Reshaping a nanobody against a Flavobacterium DUF6686 protein

The starting design was a nanobody that lay across a largely helical face of its target, a DUF6686 family protein from Flavobacterium. No affinity was measured here: every structure and binding outcome is a prediction.

The target sequence: MKCNHVLLKETENGQLVYIKKEDRYQLSYKNLNFSLSHLELDTLYNYLICIDAEYWEEEYKNSIYKRKIPIPTTQKNFIILLDQFELIELQYLLSIVIKAETGRKIVINLPFFWN

The starting nanobody: QVQLVESGGGLVQAGGSLRLSCAASGFTSRILMMAWYRQAPGKEREWVAAINIHGGKTRYADSVKGRFTISRDNAKNTVYLQMNSLKPEDTAVYYCNVFPLSGSPSADNYWGQGTQVTVSA

Numbering runs sequentially along each chain and follows no antibody scheme. The nanobody's CDR1 and CDR3 loops met around the target's Tyr47 and Pro72, CDR2 reached its Cys50 and Tyr55, and the framework rested on its Leu39, Thr43 and Asn46. Each candidate carried substitutions in the best nanobody so far, the template, and was compared with it.

The first candidate had valine in place of Ile53, tyrosine in place of His54, leucine in place of Lys57 and phenylalanine in place of Leu101. Ile53 had no steady contact, His54 lay against the target's Tyr55, Lys57 grazed the region around its Cys50, and Leu101 sat on its Pro70 and Ile79. Our model estimated that these substitutions greatly diminished binding. No reliable pose emerged, and no single change could be blamed.

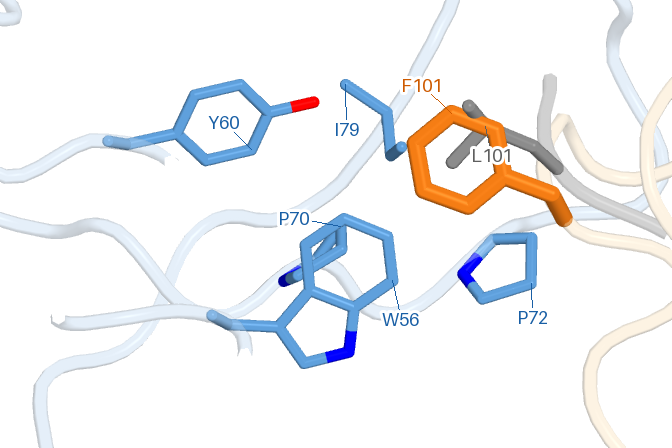
Phenylalanine in place of Leu101 near the target's Pro70 and Ile79, with the old side chain gray, the new one orange and target residues blue. Throughout, dashed lines are the polar contacts of just the one model drawn; the description keeps to bonds found in a majority of the models.

Next came alanine in place of Leu101 alone, shortening the side chain that met the target's Pro70 and Ile79. Predicted binding dropped. The pose became uncertain, probably because a methyl group could not cover that hydrophobic patch as leucine had.

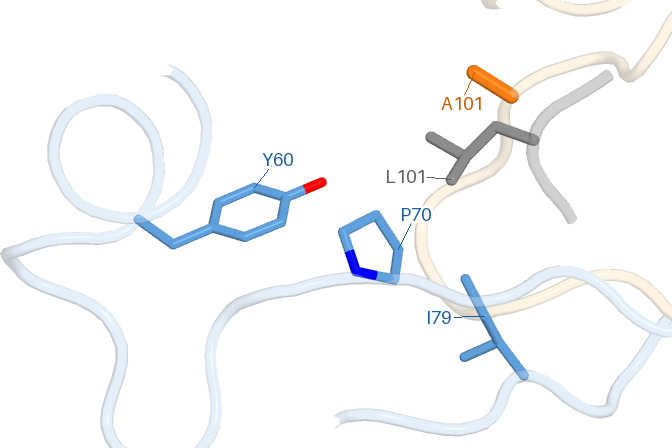
Alanine in place of Leu101, overlaid on the template's pose, with the target's Tyr60, Pro70 and Ile79.

Another candidate put arginine in place of Phe99, which rested on the target's Tyr47 and Pro72, and isoleucine in place of Ala107, which had no lasting contact. The model's output was impaired binding, with no dependable pose. A charge among those rings may have been costly, though arginine was not tested alone.

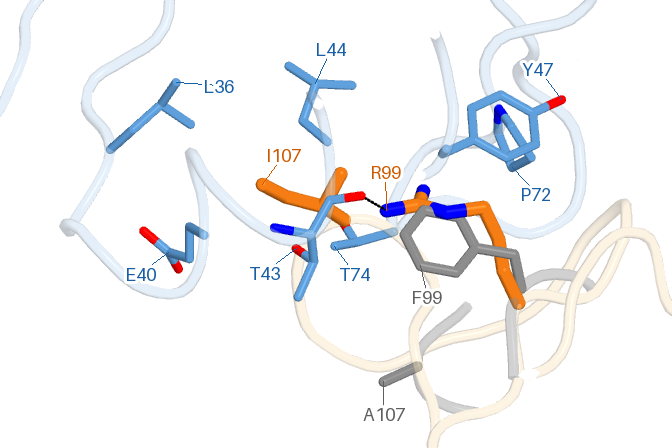
Arginine in place of Phe99 and isoleucine in place of Ala107, near the target's Thr43, Tyr47 and Pro72.

In CDR2, tyrosine went in place of Asn52 and histidine in place of Lys57, both of which had only brushed the target around Cys50. We computed much weaker binding. The model could not place this candidate with confidence, and such faint original contacts did not explain why.

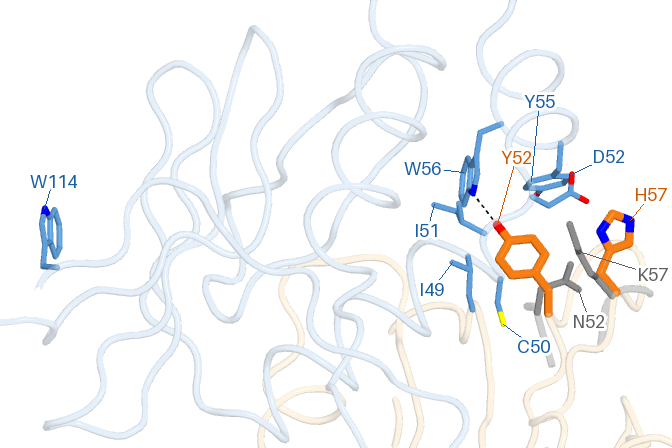
Tyrosine in place of Asn52 and histidine in place of Lys57, near the target's Cys50, Ile51 and Asp52.

Then we had phenylalanine in place of Lys57, at the fringe of the target's Ile49 to Ile51 and Trp114, and glutamate in place of Gly103, which grazed its Lys76. Modelled binding fell. Without a trustworthy pose, the cause remained open.

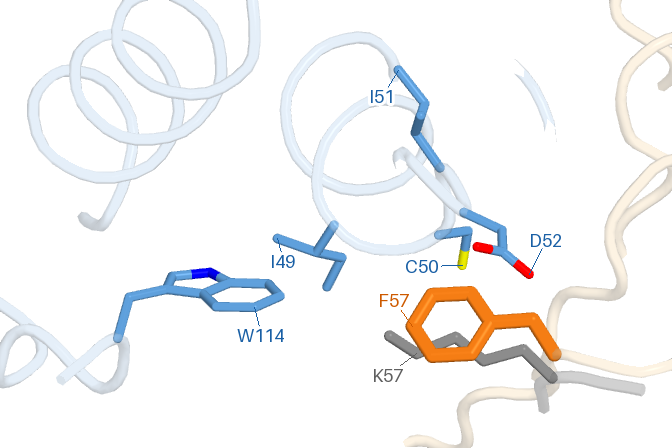
Phenylalanine in place of Lys57, near the target's Ile49, Cys50 and Trp114.

The following candidate combined isoleucine in place of Met33, serine in place of both His54 and Lys57, and threonine in place of Ser102. Met33 had lain on the target's Asn46, Tyr47 and Cys50, and His54 on its Tyr55, while the other two made only glancing contact. The prediction was severely impaired binding and no settled pose. Losing methionine's reach may have contributed.

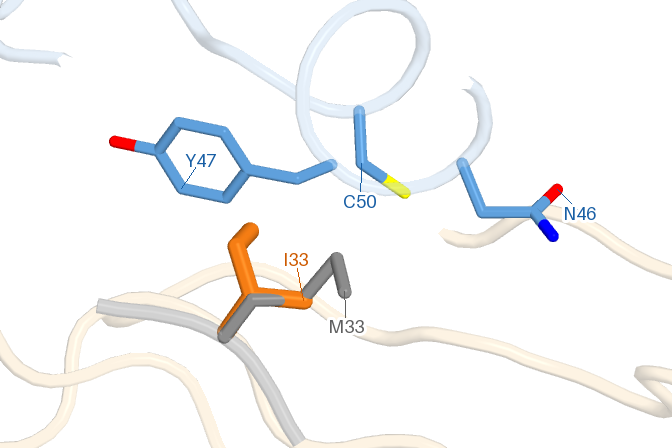
Isoleucine in place of Met33, overlaid on the template's pose, with the target's Asn46, Tyr47 and Cys50.

After that came glutamate in place of Ser29, proline in place of His54, arginine in place of Gly55 and valine in place of Pro105. Of the old residues, only His54 had a steady partner, the target's Tyr55. Our model estimated that the set greatly boosted binding, and this became the template. Pro54 kept that partner, while Arg55 also lay against it and formed a salt bridge with the target's Asp52. Glu29 and Val105 made only light contact. Packing grew around the target's Cys50 and Ile51, although the nanobody's Tyr37 lost its hydrogen bond to the target's Asn46. The new charge pair was a plausible contributor, but the credit belonged to the set.

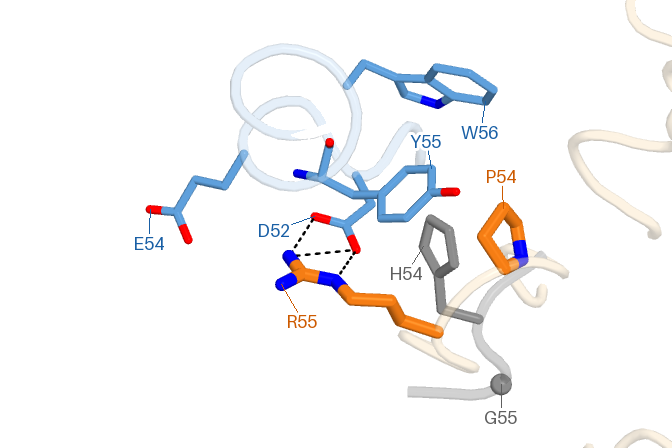
Proline in place of His54 and arginine in place of Gly55, with the target's Asp52, Glu54 and Tyr55.

On that template, valine went in place of Phe99, then resting on the target's Thr43 and Tyr47, and leucine in place of Ser104, which touched its Thr74 and shared a backbone hydrogen bond with its Thr73. Predicted binding dropped sharply. Val99 kept only Tyr47, and Leu104 merely skimmed the target's loop, without the hydrogen bond. Either loss could have loosened CDR3.

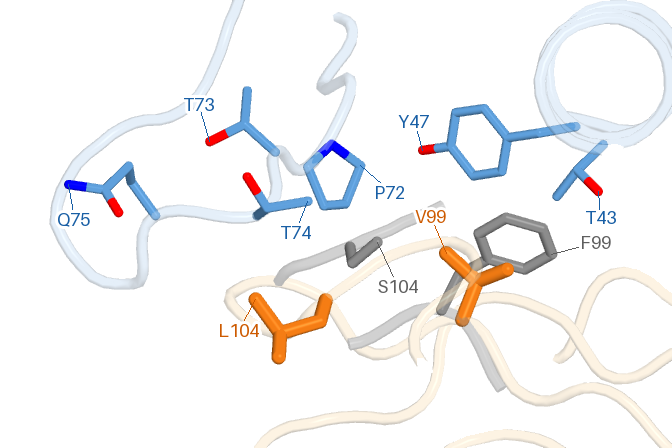
Valine in place of Phe99 and leucine in place of Ser104, with the target's Tyr47, Thr73 and Thr74.

Next was tyrosine in place of Asp108, which had no steady hold on the target. The model returned improved binding, and the substitution was carried forward. Tyr108 settled against the target's Leu44 and Thr74, and the nanobody's Tyr37 regained its hydrogen bond, though Gly103 in CDR3 lost a backbone bond to the target's Thr73. The ring probably covered nonpolar surface that a short, charged aspartate could not use.

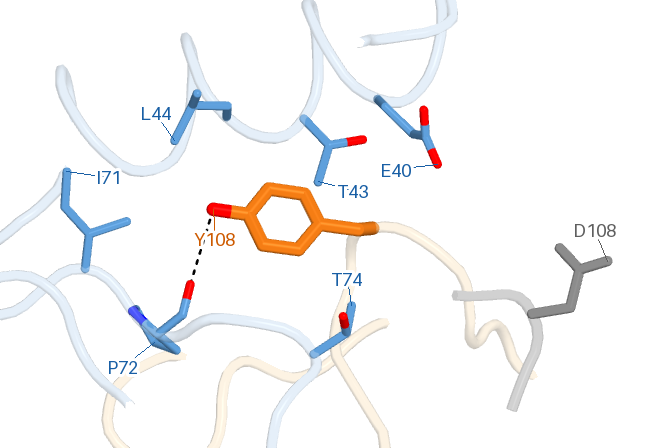
Tyrosine in place of Asp108, with the old binder overlaid on the new pose, near the target's Leu44 and Thr74.

A further candidate had lysine in place of both Pro54 and Arg55, tyrosine in place of Phe99 and phenylalanine in place of Ala107. The first two had lain on the target's Tyr55, with Arg55 also bridging to its Asp52 and Glu54. Phe99 had met its Thr43, Tyr47 and Pro72, and Ala107 had grazed its Thr43. We estimated greatly diminished binding, with no reliable pose. Keeping a positive charge and an aromatic ring was not enough in this combination.

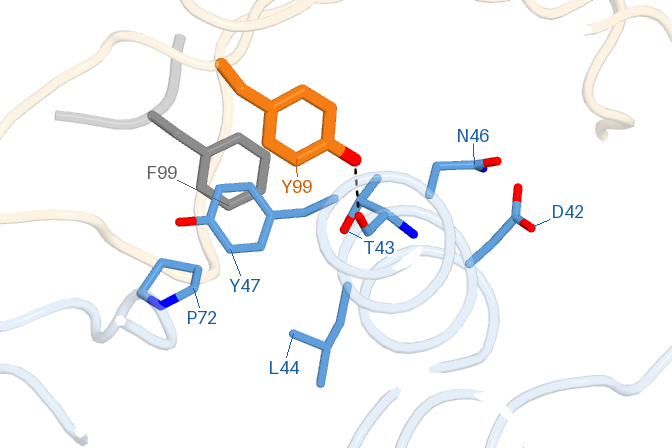
Tyrosine in place of Phe99, near the target's Thr43, Tyr47 and Pro72.

Then came serine in place of Asn97, which only brushed the target's Thr43. Computed binding declined. Ser97 had no steady contact, and the hydrogen bond from the nanobody's Tyr37 disappeared, so asparagine may have helped support the surrounding interface.

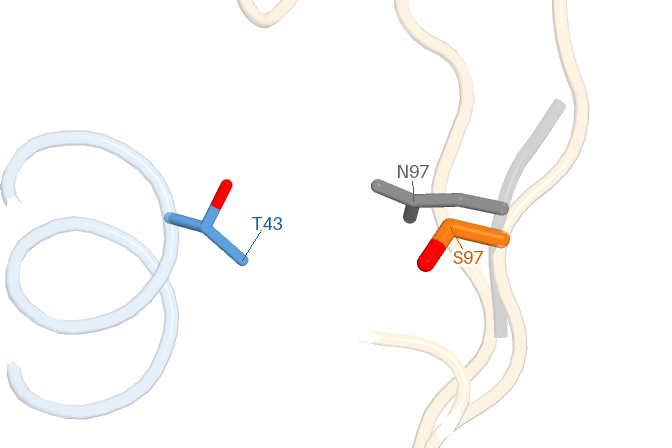
Serine in place of Asn97, beside the target's Thr43.

Another set put isoleucine in place of Met33, aspartate in place of Asn52, serine in place of Pro54 and tyrosine in place of Phe99. On the target, Met33 had covered Tyr47, Cys50 and Ile51, Asn52 had hydrogen-bonded to the backbone of Cys50 and Asp52, Pro54 had met Tyr55, and Phe99 had met Thr43, Tyr47 and Pro72. The model's verdict was much poorer binding and an uncertain pose. One possible cost was setting a negative charge beside the target's own Asp52.

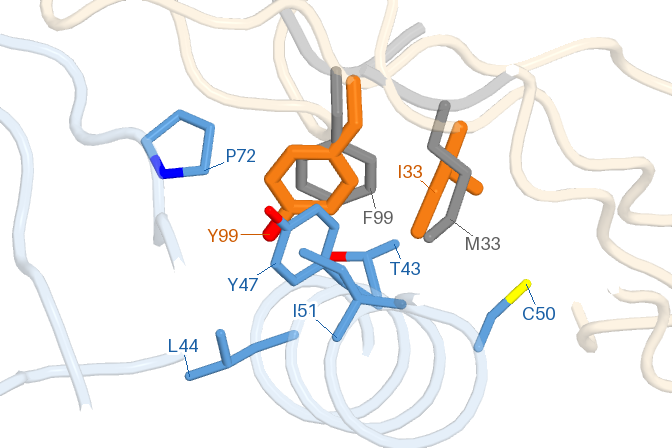
Isoleucine in place of Met33 and tyrosine in place of Phe99, with the target's Tyr47, Cys50 and Pro72.

In CDR3, arginine went in place of Ser102, which hydrogen-bonded to the backbone of the target's Lys76, and serine in place of Gly103, which skimmed its Thr73 to Lys76. Our model estimated that the pair boosted binding, making this the template. Arg102 packed against the target's Lys76 and Ile79, Ser103 remained peripheral, and the nanobody's Tyr108 added contacts with the target's Thr43 and Thr73. The extra packing may have outweighed the lost hydrogen bond, though neither substitution was isolated.

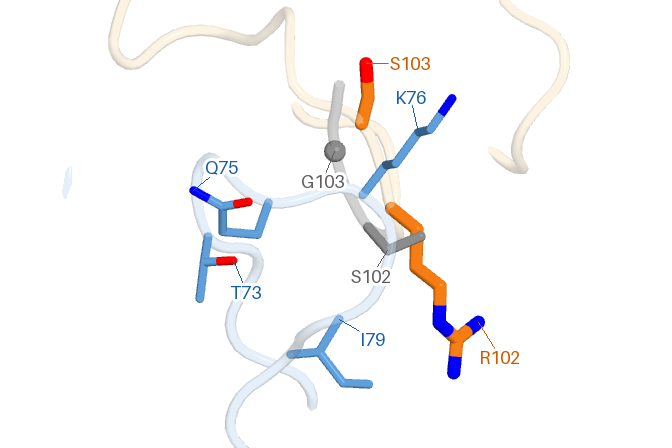
Arginine in place of Ser102 and serine in place of Gly103, with the target's Thr73, Lys76 and Ile79.

We then had serine in place of Met33, which spanned the target's Tyr47, Cys50 and Ile51. Predicted binding went down. Ser33 reached only Tyr47, and the nanobody's Trp47 and Asn52 lost contacts nearby. This suggested a need for a long, flexible, nonpolar side chain, consistent with the isoleucine candidates.

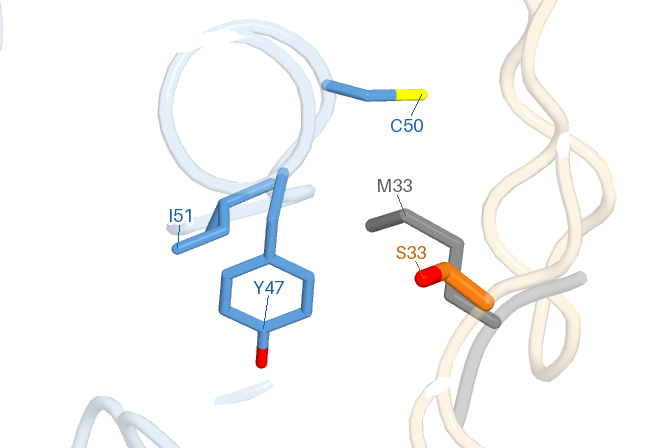
Serine in place of Met33, with the target's Tyr47, Cys50 and Ile51.

Next came tyrosine in place of Leu32, which sat on the target's Trp56 and Pro72, and leucine in place of Phe99, on its Thr43, Tyr47 and Pro72. The model reported greatly impaired binding. Tyr32 made hydrogen bonds to the target's Trp56 and Asp52 backbone, but Leu99 kept only Pro72. The pose shifted, shedding contacts with the target's Asn46 and Cys50, so the new bonds apparently came at the expense of the wider fit.

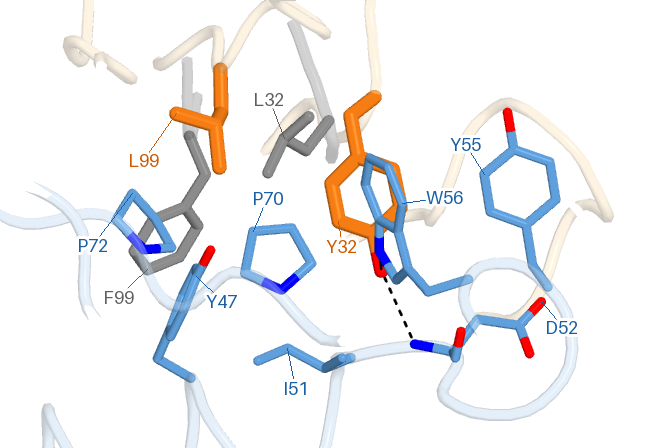
Tyrosine in place of Leu32 and leucine in place of Phe99, with the target's Tyr47, Trp56 and Pro72.

Lysine then went in place of Ser106, which lightly touched the target's Thr73. We estimated that this diminished binding. Lys106 lay on the target's Thr74, while the nanobody's Tyr108 lost both Thr73 and Thr74, and its Tyr37 lost the hydrogen bond. Lysine seemed to compete with Tyr108 for the same surface.

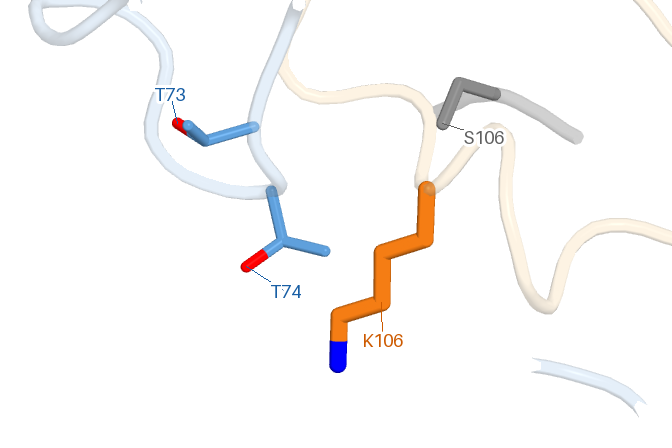
Lysine in place of Ser106, with the target's Thr73 and Thr74.

The best design overall therefore carried Glu29, Pro54, Arg55, Arg102, Ser103, Val105 and Tyr108. It had a confidently modelled interface and far better predicted binding than the start.

Its sequence: QVQLVESGGGLVQAGGSLRLSCAASGFTERILMMAWYRQAPGKEREWVAAINIPRGKTRYADSVKGRFTISRDNAKNTVYLQMNSLKPEDTAVYYCNVFPLRSSVSAYNYWGQGTQVTVSA

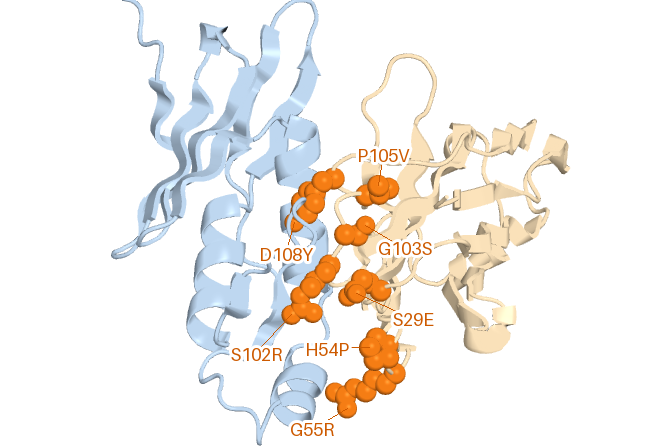
The final complex, with the target pale blue, the nanobody pale orange and side chains that differ from the start as orange spheres.

The predictions favored a hydrophobic center: the nanobody's Met33 across the target's Tyr47, Cys50 and Ile51, Leu101 on its Pro70 and Ile79, and an aromatic Tyr108 between its Leu44 and Thr74. Single substitutions supported those choices. Less direct evidence favored keeping the nanobody's Leu32 and Phe99 by the target's Pro72, Asn52 bonded to its backbone, Pro54 and a positive Arg55 by its Tyr55 and acidic Asp52 and Glu54, and a long Arg102 along its Lys76 and Ile79. On the nanobody, the predictions argued against shortening Met33, Asn97 or Leu101, crowding Tyr108 from position 106, or gaining a local contact by disturbing this central packing.